Engineer: The target is a CheX-like domain protein from Acidobacterium, named for a chemotaxis phosphatase, and the binder is an 87-residue helical minibinder.

Target sequence: MKWRKCWESHMPERNTERNYDQMFAEAVGSVLETMFFTAPLGLAEEGSGGACMGARVAFRGSPSGQVRLCLSEASAQLLAAGFLGEDEESLSPEQTGLVVCELANMLCGSLLSQLESQEHFDLATPQLDQDAPPPPEQAPVAAQSFELENGVLHVSLYLESAA

Starting binder: MTNKEKMQELLQKHLLEKLEIRQEAEDDKELQRLLNDILDFYQEMYKNIDEFDEEAFEEFKEEFEKKVKEIKEKAEKYRKRQKRKRQ

This is the structural model for those sequences.
């Protein structure tokens, strides 16, 4: 099969050192490029408190935890339009929400594959913040903000502590 | 058009339906796995897709569309099971 010959069966091994900033940058960069045909403009300072859409994905494994994201409504709409191949004016809030959920799912998968490349994680269905439990009281183990065309994307990773 | 642009258009044809299935069938672990598998397949092929000649790209497209068909068929079976449960 020709595509299998072109596909590298040997993927580059992940560096075993844990650099969360690099992991977030790689996950966000890769997902936005491959799925949204765009890229972050750079790292961002903590953004304004304008309208925000958020989603989370819980995961079980070694370790268990969750990934949360939040982004401006304007950025969510722009990303959803690109993702679906539609004009922004054609999008419903429901469609934008589906895309934000899927962004969370893909970011979670990318982060976990870098965190523990050999571990199987069981990902729960992504949920918008309005449908999800509140975030854990403990601080996330890592978080990063990225500047996008129409606002800021914030991503955080929470790990369950061993008792 | 580049191969990357072509594969983006291919993904977009089916994407809204896949997102809807993800939310509708959250309790079907096989469907959730297939949805993640097709996205993983797409992202892996993306890395080298511009090196594909026409024949290799067509084989990728055929495999991608086969995965889409499997997801649609299993989603329809899921919906039939849910209809029976409501009766």
């Amino acid at each position: 099969m020709k595509w299998r010959k072109c596909w590298e069966s040997h993927m580059p091994e992940r560096n075993t050192e844990r650099n969360y900033d690099q992991m977030f940058a790689e996950a966000v960069g890769s997902v936005l490029e491959t799925m949204f045909f765009t890229a972050p403009l750079g790292l961002a300072e903590e953004g304004s408190g304008g309208a925000c859409m958020g989603a989370r994905v819980a995961f079980r494994g070694s370790p268990s935890g969750q990934v949360r994201l939040c982004l401006s409504e304007a950025s969510a709409q722009l990303l959803a339009a690109g993702f679906l191949g539609e004009d922004e004016e054609s999008l419903s809030p429901e469609q934008t929400g589906l895309v934000v959920c899927e962004l969370a799912n893909m970011l979670c998968g990318s982060l976990l594959s870098q965190l523990e490349s050999q571990e199987h994680f069981d990902l729960a269905t992504p949920q918008l913040d309005q449908d999800a439990p509140p975030p854990p009281e403990q601080a996330p183990v890592a978080a990063q903000s990225f500047e996008l065309e129409n606002g800021v994307l914030h991503v955080s990773l929470y790990l369950e502590s061993a008792a | 058009m580049t191969n990357k642009e072509k594969m983006q258009e291919l993904l977009q044809k089916h994407l809204l339906e896949k997102l809807e299935i993800r939310q509708e069938a959250e309790d079907d672990k096989e469907l959730q796995r297939l949805l993640n598998d097709i996205l993983d397949f797409y992202q892996e092929m993306y890395k080298n897709i511009d090196e594909f000649d026409e024949e290799a790209f067509e084989e990728f497209k055929e495999e991608f569309e086969k995965k889409v068909k499997e997801i649609k068929e299993k989603a329809e079976k899921y919906r039939k099971r849910q209809k029976r449960k409501r009766q």

Where does the binder sit?

Analyst: On helices and loops where the target's greasy Met35, Phe83, Leu84, Leu98 and Met106 lie among polar residues such as Glu33, Glu102 and Asn105. The binder's first two helices make most of the contacts. Every structure and binding outcome here comes from a prediction model, not from measurement.

Engineer: The starting binder is our template, the design each trial builds on and is compared with. What about Q23Y with Y46L?

Analyst: The binder's Gln23, in helix 1, rests on the target's Leu98 and hydrogen-bonds to the Pro126 backbone. Its Tyr46, in helix 2, lies against Glu33 and Thr34, hydrogen-bonding to Glu33. The predicted effect is strongly negative. Tyr23 keeps the old contacts and adds Cys101 and Thr125, but Leu46 retains only Thr34, and the binder's Leu19 slips off Phe83 and Val99. Losing the Tyr46 hydroxyl may be costly, so the template stays.

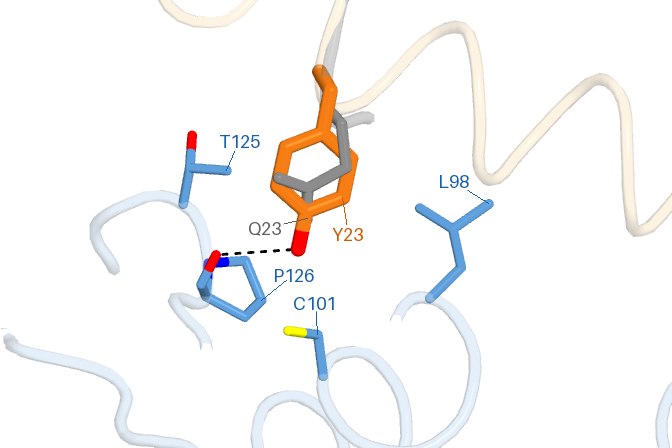
Q23Y near target Leu98, Cys101, Thr125 and Pro126, with the old side chain gray, the new one orange and target residues blue. Throughout, dashed lines are the polar contacts of just the one model drawn; a bond that most other predictions lack is treated as absent in the text.

Engineer: What do E5Y and M45F do?

Analyst: The binder's Glu5, in helix 1, has no lasting contact, while Met45, in helix 2, lies on the target's Trp3 and Trp7. The pair is predicted to weaken binding and is dropped. Tyr5 finds no partner and Phe45 keeps only Trp3, perhaps because a rigid ring adapts less well. The binder's Lys47 gains a hydrogen bond to Ser30, but Gln23 loses its bond to Pro126.

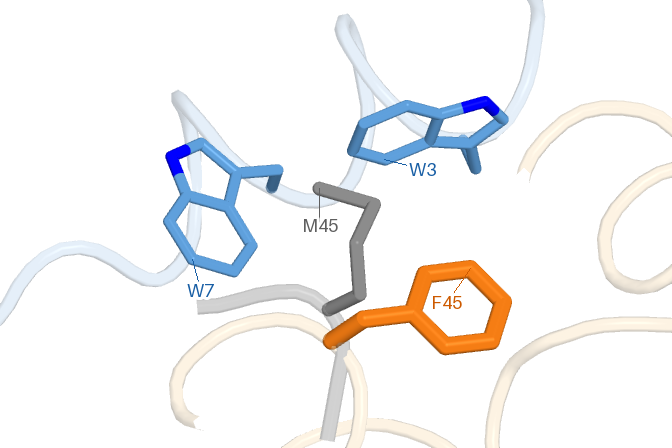
M45F beside target Trp3 and Trp7.

Engineer: And E26L with E55I?

Analyst: The binder's Glu26, in a loop, leans on the target's Thr125; Glu55, in helix 3, makes no regular contact. The predicted effect is very negative, and neither change is kept. Leu26 still meets Thr125 and Ile55 stays off the target. The binder's Gln12 gains Phe37 while Gln23 loses its hydrogen bond, which hardly explains so large a drop.

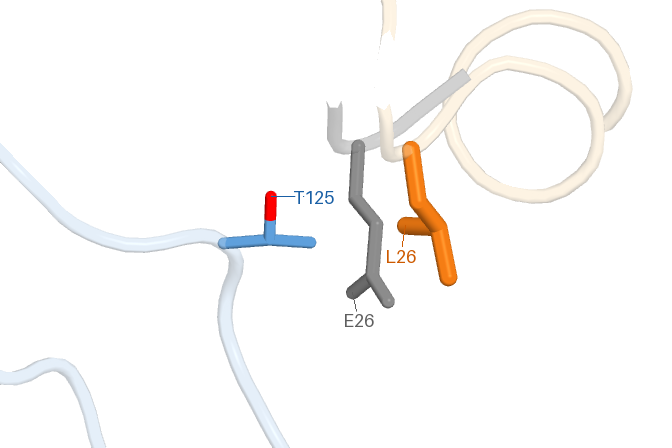
E26L next to target Thr125.

Engineer: How does L19F fare with E55L?

Analyst: The binder's Leu19, in helix 1, nestles among the target's Phe83, Leu98, Val99 and Glu102, and Glu55 is off the interface. This trial is predicted to weaken binding, so the template holds. Phe19 gives up Leu98 and Val99, although the binder's Leu11 picks up Phe83 and its Glu20 picks up Leu98. Leu55 has no steady partner. The ring may be too bulky to seat properly.

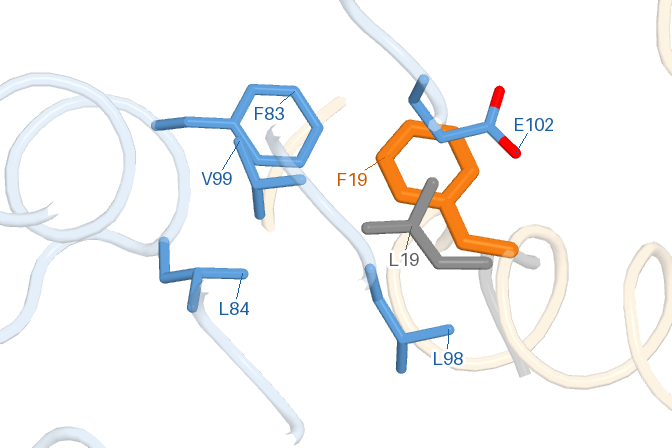
L19F among target Phe83, Leu84, Leu98, Val99 and Glu102.

Engineer: What about Q8K and Q43F?

Analyst: The binder's Gln8, in helix 1, grazes the target's Phe37 and Gly82. Gln43, in helix 2, hydrogen-bonds to Thr34 and touches Met35. The predicted effect is positive, and this becomes the template. Lys8 settles against Phe37, and Phe43 spreads across Val31, Thr34, Met35 and Met106. Covering that oily patch plausibly outweighs the lost hydrogen bond, though either change could contribute.

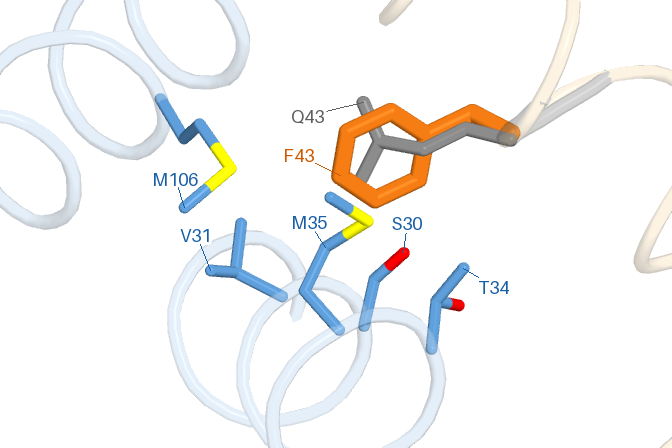
Q43F with target Ser30, Val31, Thr34, Met35 and Met106.

Engineer: What happens with M7Y and L19V?

Analyst: The binder's Met7, in helix 1, has no consistent partner, and Leu19 sits against the target's Phe83, Leu98, Val99 and Glu102. Together they are predicted to strengthen binding, and both join the template. Tyr7 meets Phe37, while Val19 keeps all but Val99. The binder's Gln12 adds Phe37 and Gly85, and its Asp40 reaches Cys6. The new aromatic contact may help, as may a compact residue at 19.

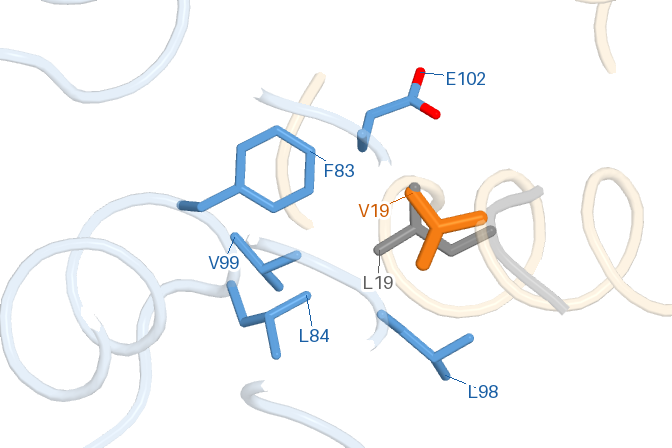
L19V among target Phe83, Leu84, Leu98, Val99 and Glu102.

Engineer: And L15I with L16V?

Analyst: These helix 1 leucines of the binder rest on the target's Phe83 and Leu84, respectively. The predicted effect is sharply negative, so both leucines stay. The variant cannot be placed reliably, leaving no contacts to read. Isoleucine and valine branch next to the backbone, and two side by side might strain the helix or fit poorly.

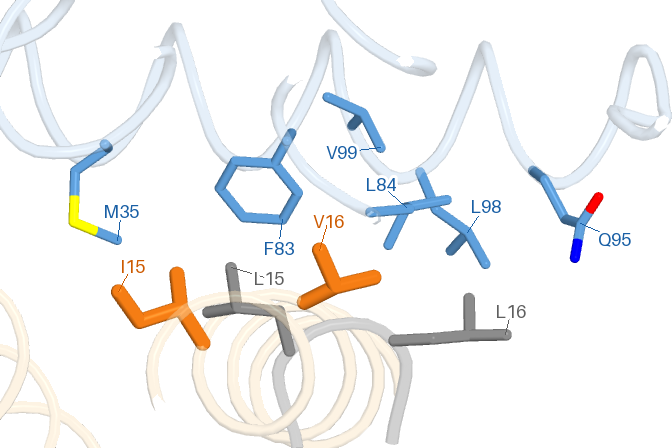
L15I and L16V laid onto the earlier design's pose, near target Met35, Phe83, Leu84 and Leu98.

Engineer: What if we make Y42F and F43Y?

Analyst: In helix 2, the binder's Tyr42 lies on the target's Met35. Phe43 covers Val31, Thr34, Met35 and Met106, and in this template Cys6 and Trp7 too. The swap is predicted to weaken binding and is discarded. Phe42 only brushes Met35, and Tyr43 holds just Val31. A hydroxyl at 43 is probably awkward on that nonpolar surface.

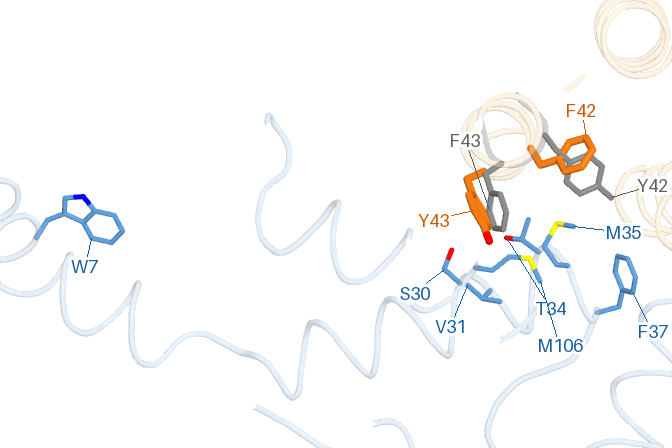
F43Y and Y42F near target Val31, Thr34, Met35 and Met106.

Engineer: How about D37H with E44D?

Analyst: Both are in the binder's helix 2, where Asp37 skims the target's Met1 and Lys2, and Glu44 skims Met1. The predicted effect is about neutral, and the template is unchanged. Neither new residue holds a contact, and the binder's Asp40 leaves Cys6. These glancing contacts seem to matter little.

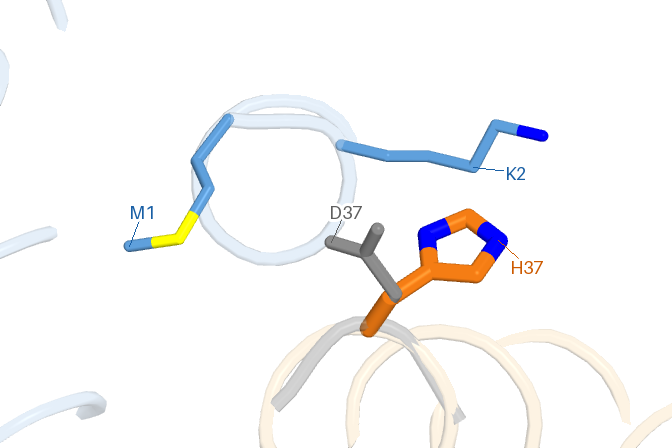
D37H near target Met1 and Lys2.

Engineer: What do V19T and L39A do?

Analyst: The binder's Val19 touches the target's Phe83, Leu98 and Glu102, and Leu39, in helix 2, touches Trp3 and Met106. They are predicted to weaken binding greatly, so neither is kept. Thr19 retains only Leu98, and Ala39 scarcely reaches Met106. The binder's Leu11 also leaves Met35, and Gln23 loses its bond to Pro126. A hydroxyl in a greasy spot and a shortened side chain could each loosen the fit.

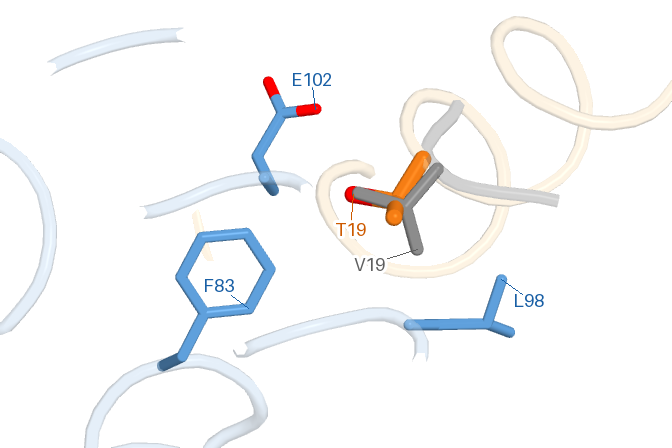
V19T with target Phe83, Leu98 and Glu102.

Engineer: And V19Y with F43V?

Analyst: The binder's Val19 sits by the target's Phe83, Leu98 and Glu102, while Phe43 spans the patch around Met35. The predicted effect is heavily negative, and the template stands. No dependable binding arrangement emerges. Tyrosine may crowd one site while valine underfills the other.

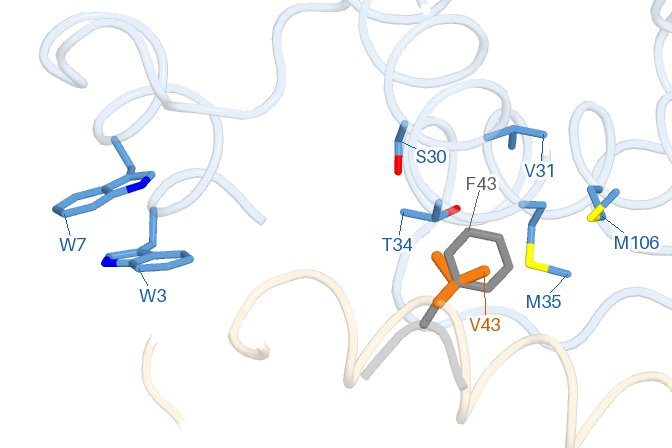
F43V near target Val31, Thr34, Met35 and Met106.

Engineer: What about L16M and F43M?

Analyst: The binder's Leu16 contacts the target's Leu84, and Phe43 covers the Met35 patch. This pair is predicted to weaken binding and is set aside. Met16 keeps Leu84 and adds Gln95, but Met43 only grazes Val31, Thr34 and Met35. A flexible chain seems a poor substitute for the flat ring.

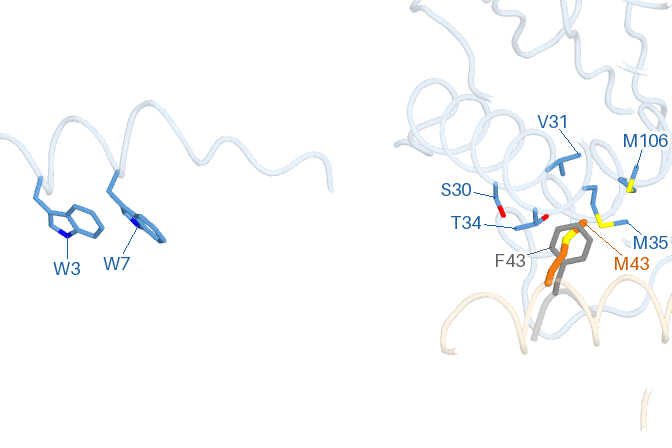
F43M near target Val31, Thr34, Met35 and Met106.

Engineer: How do E20K and L39N fare?

Analyst: The binder's Glu20, in helix 1, brushes the target's Leu98, and Leu39 lies against Trp3 and Met106. The predicted effect is positive, making this the new template. Lys20 still only brushes Leu98. Asn39 lets go of Trp3, keeps Met106 and hydrogen-bonds to Glu102. The binder's Lys18 gains a salt bridge to Glu102, and its Arg22 a hydrogen bond to Asn105. This polar network is a likely reason, and the charge reversal at 20 may also suit the acidic neighborhood.

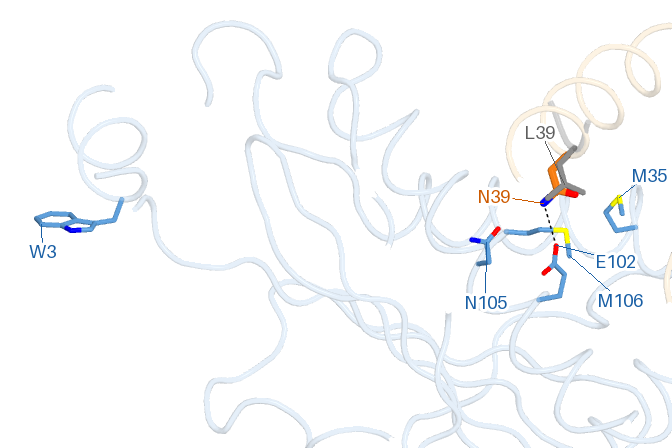
L39N with target Trp3, Glu102, Asn105 and Met106.

Engineer: What happens with Q12N and Y46M?

Analyst: The binder's Gln12, in helix 1, touches the target's Phe37, Leu84 and Gly85 and hydrogen-bonds to the Gly82 backbone. Tyr46 bonds to Glu33 and rests on Thr34. The changes are predicted to weaken binding substantially and are dropped. Asn12 keeps only Leu84 and Gly85, and Met46 only Thr34. Both hydrogen bonds vanish, presumably because asparagine is too short and methionine has no donor.

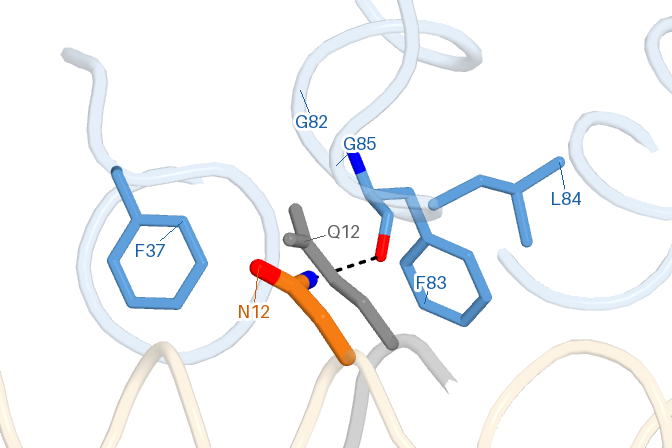
Q12N near target Phe37, Gly82, Leu84 and Gly85.

Engineer: And V19N with R22N?

Analyst: The binder's Val19 lies against the target's Phe83, Leu98 and Glu102. One turn along, Arg22 forms a salt bridge with Glu102, hydrogen-bonds to Asn105 and touches Pro126. The predicted effect is severely negative, so the template remains. The binder's position becomes uncertain. Asparagine probably supplies neither the nonpolar surface at 19 nor the reach and charge at 22.

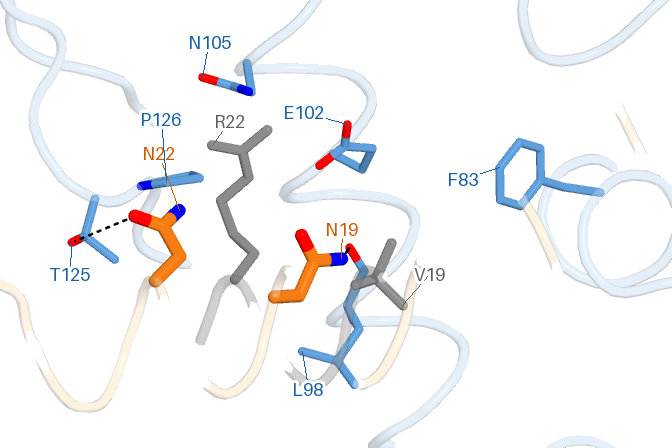
R22N and V19N near target Phe83, Leu98, Glu102, Asn105 and Pro126.

Engineer: What about Y7Q with V19Y?

Analyst: The binder's Tyr7 now lies on the target's Thr34 and Phe37 and hydrogen-bonds to the Thr34 backbone, while Val19 keeps Phe83, Leu98 and Glu102. This is predicted to weaken binding drastically and is not adopted. Again the complex has no trustworthy arrangement. Both trials with Tyr19 end this way, suggesting crowding, though losing the ring at 7 may contribute.

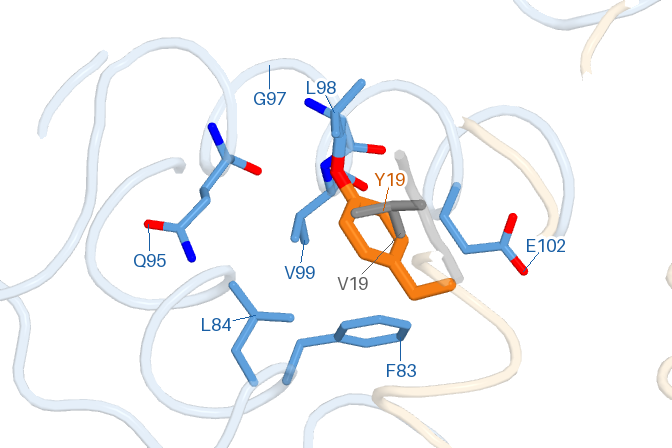
V19Y among target Phe83, Leu84, Leu98, Val99 and Glu102.

Engineer: Which design comes out best overall?

Analyst: The one carrying M7Y, Q8K, L19V, E20K, L39N and Q43F. It is predicted to bind far better than the start, with a confidently modelled interface.

Final binder: MTNKEKYKELLQKHLLEKVKIRQEAEDDKELQRLLNDINDFYFEMYKNIDEFDEEAFEEFKEEFEKKVKEIKEKAEKYRKRQKRKRQ

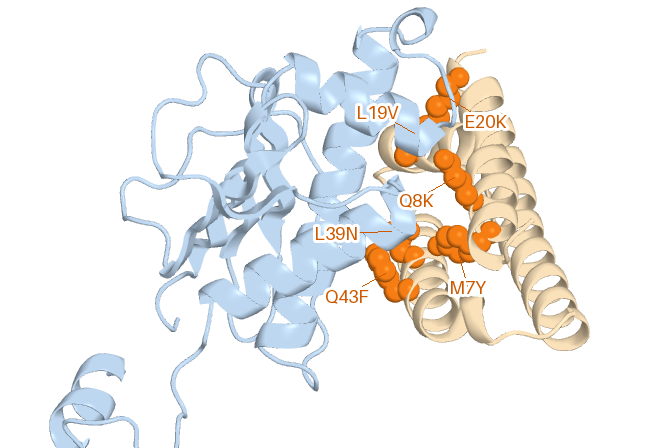
The whole final complex, with the target pale blue, the binder pale orange and side chains that differ from the start as orange spheres.

Engineer: So what does this target want from a binder?

Analyst: The changes come in pairs, so individual roles are inferred. The predictions favor leucines at binder positions 15 and 16 and a compact nonpolar residue at 19, covering the target's Phe83, Leu84 and Leu98. They favor phenylalanine at 43 over the Met35 patch, Tyr42 beside it, and Tyr7 and Lys8 against Phe37.

They also favor well-placed polar partners: binder Lys18, Arg22 and Asn39 around the target's Glu102 and Asn105, Tyr46 for Glu33, and glutamines at 12 and 23 for the Gly82 and Pro126 backbones. They argue against aromatic or polar residues at 19, replacing the phenylalanine at 43, branching near the backbone at both 15 and 16, and removing the hydrogen-bonding reach of 12, 22 or 46.